Designing a minibinder against a host attachment protein

The target was the host attachment protein from Candidatus Paracaedibacteraceae.

Target sequence: MILLAVCDGATAKFFVKDARFTPLQHLASFSHTHELTHEHGRDKPGRGWSTAEHHAYEPTTDWHELQKEIFVREISSYILKNLKDKSFSKLYFISPAKLVKVFRAFLDQHMDTLHKNSLEIKEIHKDLTHLTTDEIESIIRKEEGWE

Starting binder sequence: SELRELIDRIVFIAAMAEAEGAPPEKIQRYLEEAKALVRRFKRSGGTREQAEELKRRLRAARKLFDDDELLVKFFAEALRAIDKAFQ

Modelled complex:
């Protein structure tokens, strides 16, 4: 079984290729979500923007970095859960090159020794998050030499 | 765990600094943040045994950045800061 992680900085899509002749199956999708709490208060004037104006704590210049960290942690946790729960022999990491290293750094910190020694990790350094399942399957078939 | 979160935070800082092509002065600011996190971990009851685990994890993570001399220095300084905090 092959696990596919197709990511960019904002979205991640997961697929499973069970065997050469089985269709690629979509497993899950994640997006980098900016959470606005309780939009019910929209009937009250000025509520939403005043919160944004009072970042007195300086959580950040780092707001984008914090959201990226949360996203990377969620994706890494999902990968680790699937590797633990299922028998994958190969992981395809399909993401822009700079982002791949970020994920690899997190995965290497959390993968157990058995997976480090037995799991083949393949990298495609492209943003393919907008491709269809069939287009992604065509790319994987070419990478595996099945065509 | 609190140790795991510290490791992940320091590794994330390094990875993002490389990904954005951060200049030396920004990497220095990130290093000061990492040092502050180490001091906070010590004050919160971090042990020498945990400090040795932290160093081992950071040495392993450094290998991903061996091609970037600024980040090699970042990890070297972070490791020294851990030694200093847990003398």
């Amino acid at each position: 079984m092959i696990l596919l992680a197709v990511c960019d900085g904002a979205t991640a899509k997961f697929f499973v290729k069970d065997a050469r002749f089985t269709p690629l199956q979509h497993l899950a999708s994640f997006s980098h979500t900016h959470e606005l709490t309780h939009e019910h208060g929209r009937d009250k004037p000025g509520r939403g923007w005043s919160t944004a104006e009072h970042h007195a704590y300086e959580p950040t210049t780092d707001w984008h970095e914090l959201q990226k960290e949360i996203f990377v942690r969620e994706i890494s946790s999902y990968i680790l859960k699937n590797l633990k729960d299922k028998s994958f022999s190969k992981l395809y990491f399909i993401s822009p090159a700079k982002l791949v290293k970020v994920f690899r750094a997190f995965l290497d910190q959390h993968m157990d020794t058995l997976h480090k020694n037995s799991l083949e990790i393949k990298e495609i350094h492209k943003d393919l998050t907008h491709l269809t399942t069939d287009e992604i399957e065509s790319i994987i078939r070419k990478e595996e030499g099945w065509e | 765990s609190e140790l795991r979160e510290l490791i992940d935070r320091i590794v994330f800082i390094a990875a993002m600094a490389e990904a954005e092509g951060a200049p030396p002065e920004k990497i220095q600011r990130y290093l000061e943040e990492a040092k502050a996190l180490v001091r906070r971990f010590k004050r919160s009851g971090g042990t020498r045994e945990q400090a040795e685990e932290l160093k081992r994890r950071l040495r392993a993570a450094r290998k991903l950045f061996d091609d970037d001399e600024l980040l090699v220095k970042f990890f070297a300084e972070a490791l020294r800061a851990i030694d200093k905090a847990f003398q």

All structures and effects described here were computed rather than measured, and real binding may differ.

The first mutant carried F65Y, in binder helix 3. Phe65 had no contacts to assign, because the starting binder could not be placed reliably on the target. Following F65Y, the complex showed weaker predicted binding. The placement stayed uncertain, leaving the cost of the added hydroxyl unexplained.

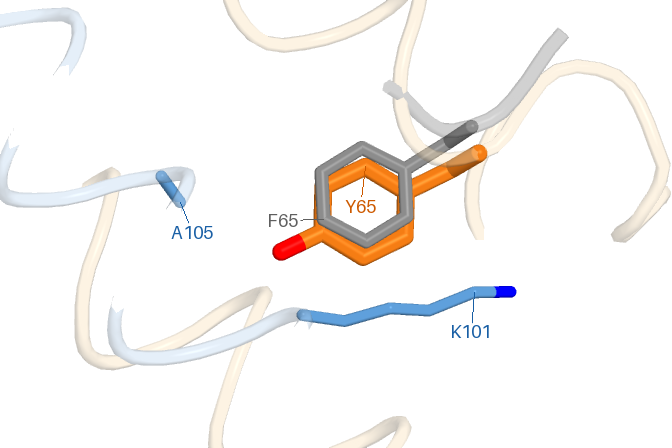
F65Y near target Lys101 and Ala105, with the old side chain gray, the new one orange and target residues blue. Each close-up shows one of several predicted models, with close polar atoms joined by dashes; only those that persist from model to model count as bonds in the text.

F12L shrank an aromatic residue in helix 1 that likewise had no known partner. It was likely a setback. Leu12 had no dependable contacts to show why.

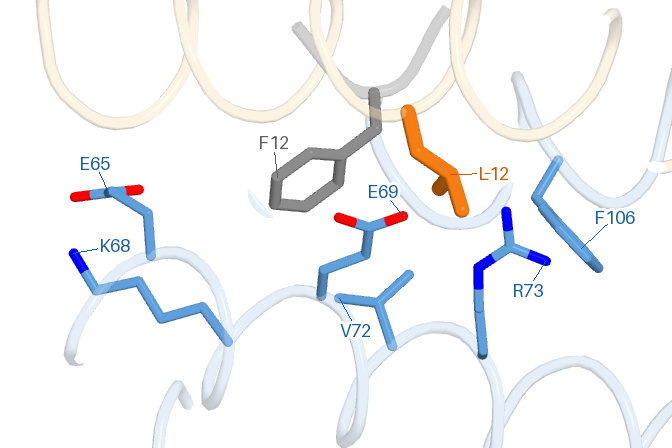
F12L near target Glu69, Val72 and Phe106.

The next mutant combined E5D and I7V in helix 1 with L64E in helix 3, all at sites with no established contacts. The predicted effect, judged against the parent sequence, was a reduction in binding. The binder still did not settle, and no single mutation could be blamed.

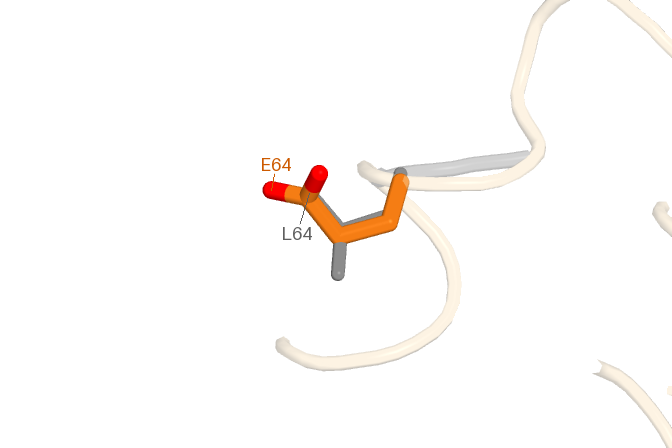
L64E, with the old binder overlaid on the new pose and no target residue near enough to draw.

D8E, A15W and A19L enlarged helix 1 residues whose partners were also unknown. This mutant was flagged for lower predicted affinity. The extra bulk produced no clear binding mode.

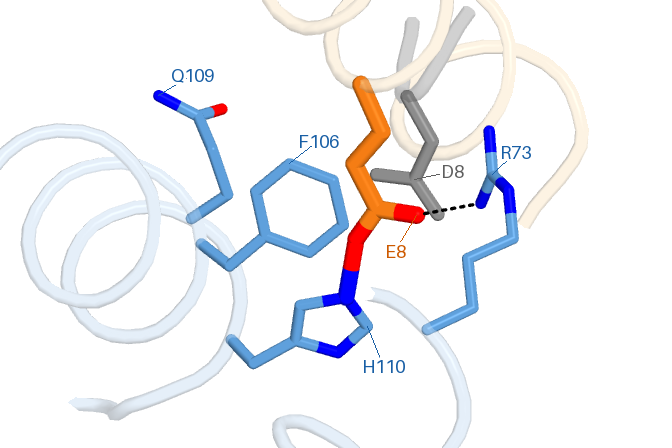
D8E near target Arg73, Gln109 and His110.

A15L and E18W in helix 1 came with P23S in the following loop, again without known contacts. When they were applied, modelled binding went down. The position of the binder remained unresolved.

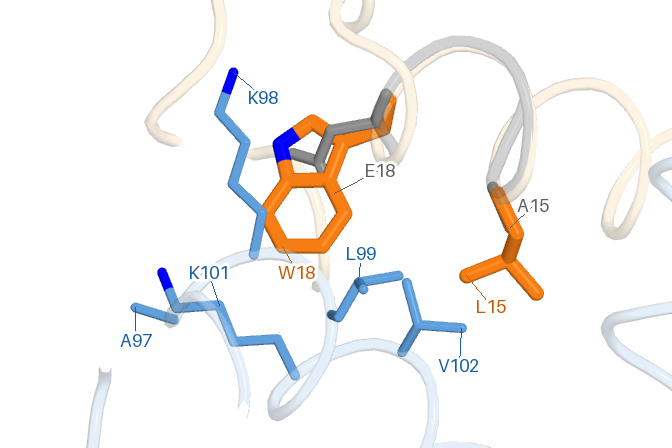
E18W and A15L near target Lys98, Lys101 and Val102, with the old binder overlaid on the new pose.

E18W was then tried alone on the unplaced starting binder. Following this mutation, the complex showed improved predicted binding. A defined pose emerged, with Trp18 lying against target Lys98 and Lys101. Lysine has a long hydrocarbon stem beneath its charge, and the broad indole ring probably suited that surface. A15L, P23S or both had apparently masked this benefit earlier. The E18W mutant became the parent sequence.

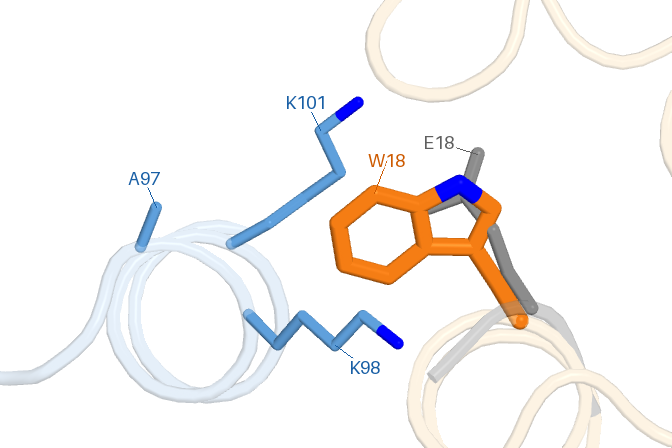
E18W beside target Ala97, Lys98 and Lys101.

L64N replaced a leucine that rested on target Arg104 and Ala105 and made a backbone hydrogen bond with target Lys101. It was likely a major setback. The binder lost its defined pose, perhaps because this parent depended on the leucine's nonpolar packing.

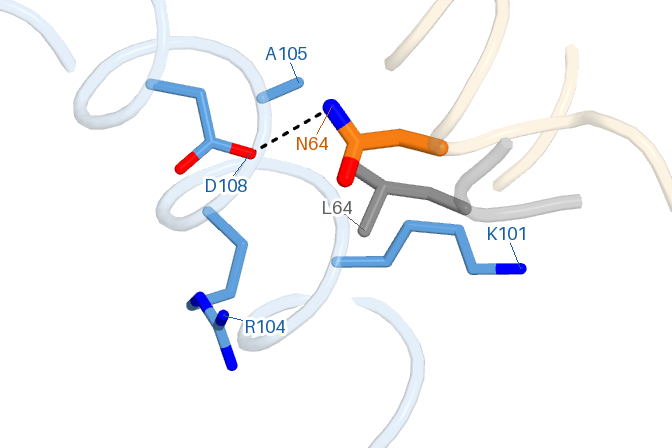
L64N beside target Lys101, Arg104, Ala105 and Asp108.

L6Q changed a helix 1 leucine with no lasting hold on the target. The computed effect on binding was an improvement. Gln6 lay against target Tyr57, and the binder shifted. Binder Ile13 now met target Glu69, and binder Met16 reached target Val72 and Leu99, while binder Arg4 and Ile7 withdrew from the region of target Gln109 and His110. The gain may have owed more to this reseating than to the glutamine itself. The parent sequence now carried E18W and L6Q.

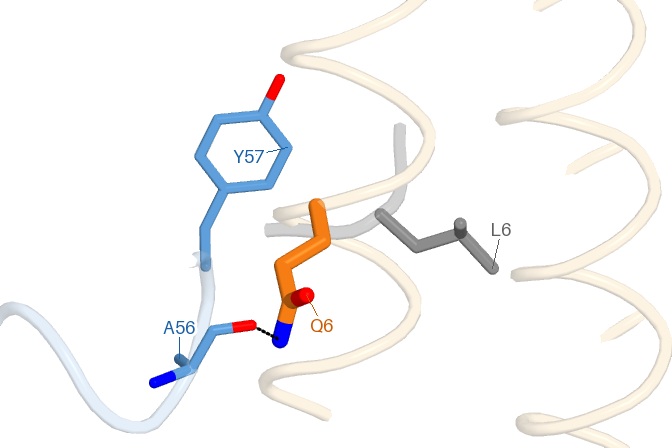
L6Q beside target Ala56 and Tyr57, with the old binder overlaid on the new pose.

L64N was tried on this new parent, where Leu64 still touched target Lys101, Arg104 and Ala105. Predicted affinity dropped sharply. Once more no reliable pose remained, suggesting that the shift had not relieved the dependence on leucine.

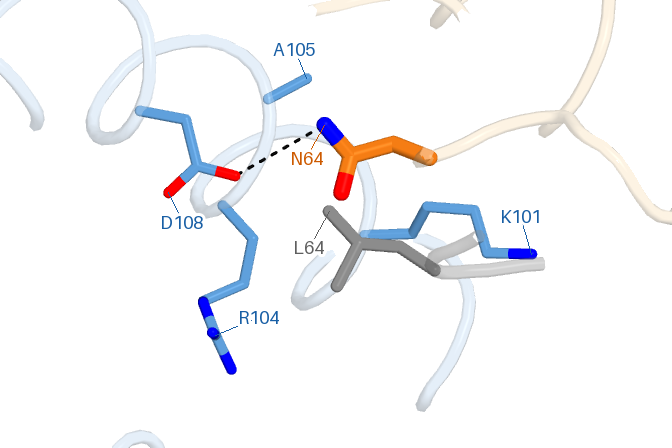
L64N in the L6Q background, beside target Lys101, Arg104, Ala105 and Asp108.

A19W enlarged a helix 1 alanine that sat against target Lys98. With it applied, modelled binding fell steeply. Trp19 reached target Gly9, Lys68, Lys98, Leu99 and Val102, but the binder moved. Its Arg4, Ile7 and Asp8 engaged target Gln109 and His110, and the Ile13 and Met16 contacts gained with L6Q disappeared. The ring probably displaced helix 1, so a well-connected side chain came at the expense of its neighbours.

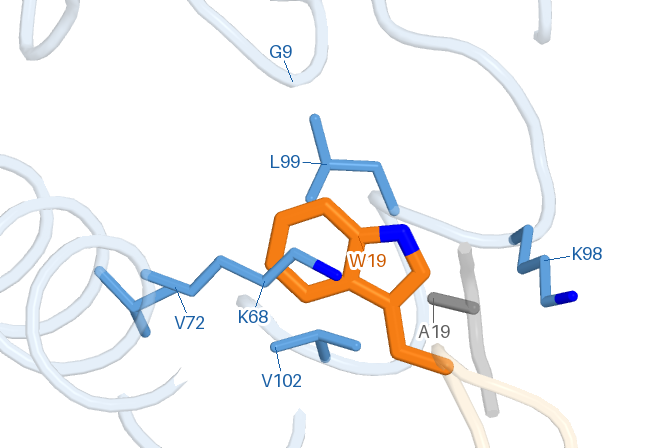
A19W among target Lys68, Lys98, Leu99 and Val102.

R57K exchanged a helix 3 arginine that leaned on target Gln109. Following R57K, the complex showed essentially unchanged predicted binding. Lys57 only grazed Gln109, suggesting that the arginine's contact had contributed little. The parent sequence was retained.

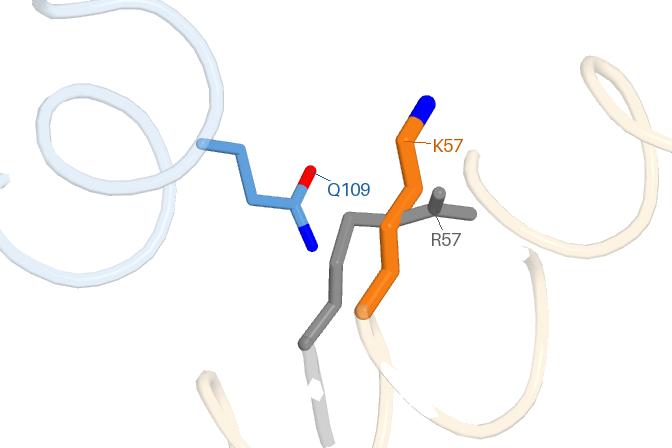
R57K beside target Gln109.

R9E reversed a charge in helix 1, where Arg9 formed a salt bridge with target Glu69 but lay near the positive target Arg73. It was likely a severe setback. Glu9 paired with Arg73 instead, while pressing against the negative Glu69. Repulsion at that closely packed site plausibly outweighed the new salt bridge.

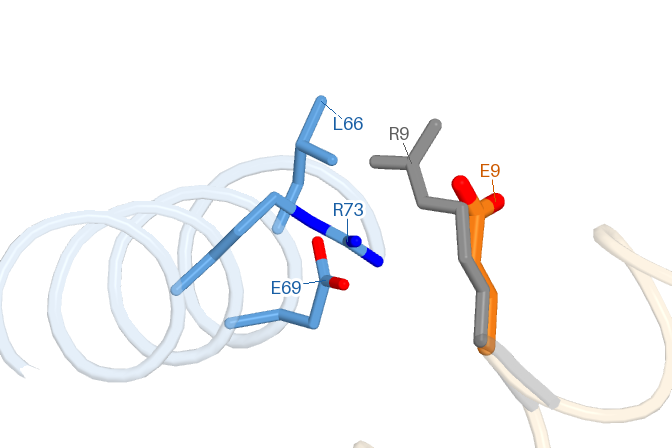
R9E beside target Leu66, Glu69 and Arg73.

K26N replaced a helix 2 lysine that formed salt bridges with target Asp62 and Glu65 and also packed against the latter. The expected effect on binding was a reduction. Asn26 kept no consistent contact, presumably lacking both the reach and the charge for this acidic patch.

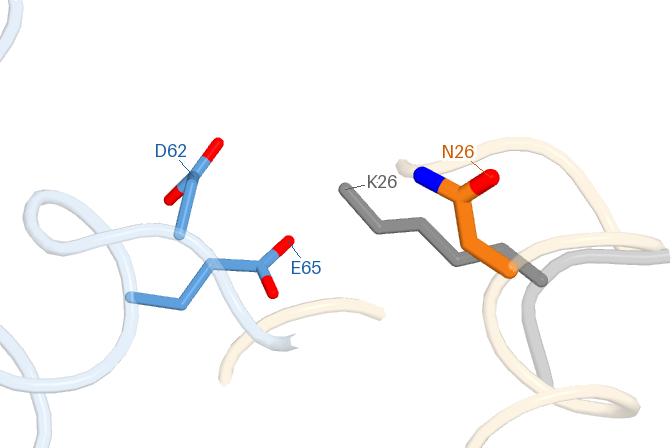
K26N near target Asp62 and Glu65.

D8Q, R57K and L64N were then applied together. In the parent sequence, Asp8 had no regular partner, Arg57 leaned on target Gln109, and Leu64 touched target Lys101, Arg104 and Ala105. Predicted affinity rose greatly. Gln8 hydrogen-bonded to Gln109, and Lys57 both packed against that residue and made a backbone hydrogen bond with it. Asn64 kept the packing on Arg104 and Ala105 and added a hydrogen bond to target Asp108. Binder Met16, Ala60 and Ala61 gained contacts with target Val102, Asp108 and Ala105, respectively.

On this same parent, R57K alone had been neutral and L64N alone very damaging, while D8Q was never tested separately. The credit therefore belonged to the combination. Perhaps the bonds around Gln109 steadied helix 3 enough for asparagine to find a polar partner. This mutant became the parent sequence.

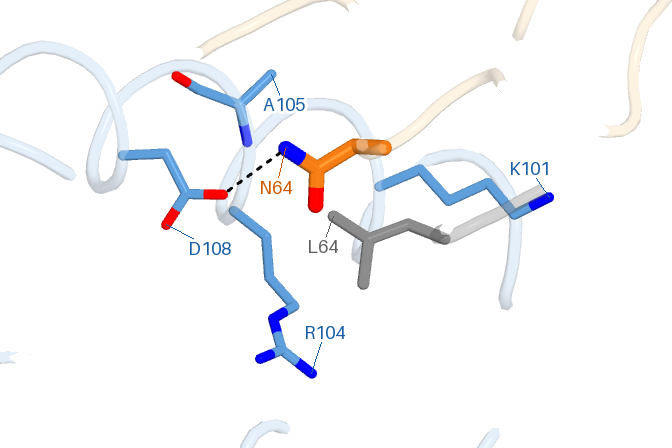
L64N in the combined mutant, beside target Lys101, Arg104, Ala105 and Asp108.

The next mutant carried M16I, E20L and K26G. Met16 had nestled among target Lys68, Val72, Leu99 and Val102, Glu20 had packed and formed a salt bridge with target Lys68, and Lys26 had paired with target Asp62 and Glu65. With these mutations applied, modelled binding went far down. Ile16 touched Lys68, Glu69 and Val72 but missed Leu99 and Val102. Leu20 kept only the packing, and Gly26 had no partner. Binder Ala19 picked up target Leu99, but binder Ile13 left target Leu66 and binder Lys57 left target Gln109. Lost charge pairs and shallower packing probably both mattered, though their shares could not be separated.

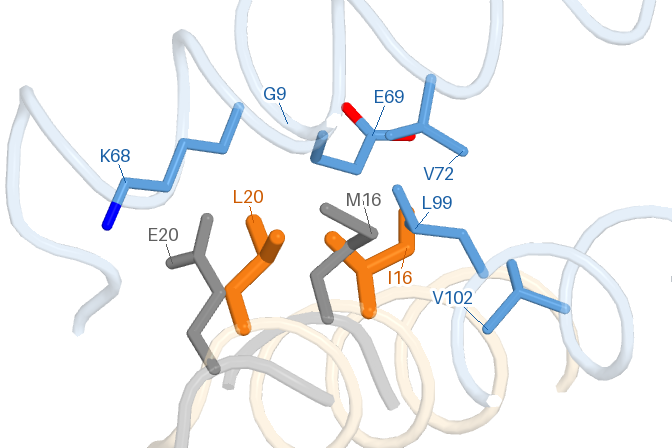
M16I and E20L near target Lys68, Val72, Leu99 and Val102.

A15W, M16Y and W18Q altered the middle of helix 1. Ala15 had touched target Val102, Met16 had occupied the patch around target Val72 and Leu99, and Trp18 had covered target Lys98 and Lys101. Following these mutations, the complex showed severely impaired predicted binding. No dependable pose survived. Crowding at positions 15 and 16, loss of the ring at 18, or both could have been responsible.

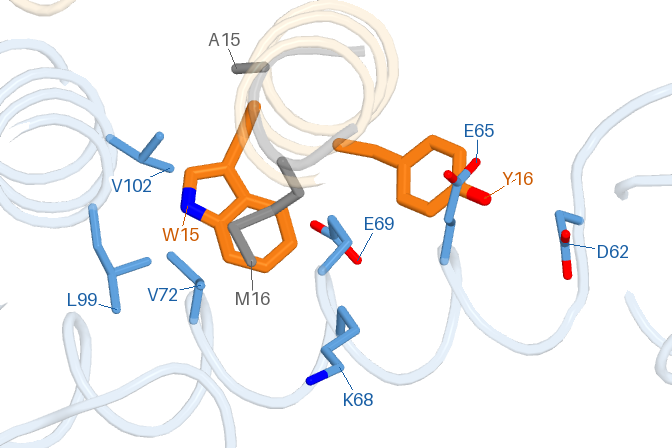
M16Y and A15W near target Val72, Leu99 and Val102, with the mutant overlaid on the earlier design's pose.

The best design overall carried L6Q, D8Q, E18W, R57K and L64N. It was predicted to bind far better than the starting binder, and its interface was modelled with confidence.

Final binder sequence: SELREQIQRIVFIAAMAWAEGAPPEKIQRYLEEAKALVRRFKRSGGTREQAEELKRKLRAARKNFDDDELLVKFFAEALRAIDKAFQ

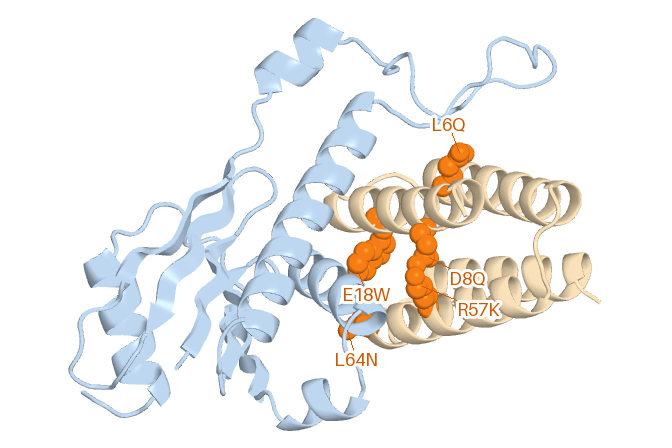
The final complex, with the target pale blue, the binder pale orange and the mutated side chains as orange spheres.

The predictions favored a binder whose helix 1 supplied a closely fitted nonpolar core: Phe12 against target Ala105, Phe106 and Gln109, Ile13 against target Leu66 and Glu69, a flexible Met16 reaching target Val72, Leu99 and Val102, and Trp18 across target Lys98 and Lys101. Binder Phe65 added packing on target Lys101, Val102 and Ala105. Small residues at binder positions 15 and 19 appeared to suit this fit, although only position 19 was enlarged in isolation. Glutamine at binder position 6 helped, despite having no steady contact in the final model.

Around that core, the models favored matched charges and hydrogen bonds. Binder Lys26 paired with target Asp62 and Glu65, binder Glu20 with target Lys68, and binder Asp67 with target Lys101, while binder Tyr30 and Glu33 bonded to target Glu65 and Thr60, respectively. Binder Gln8, Lys57 and Asn64 were favored as a set facing target Asp108 and Gln109. The predictions argued against an acid at binder position 9, a short neutral residue at 26, tryptophan at 19, and asparagine at 64 without its companion mutations.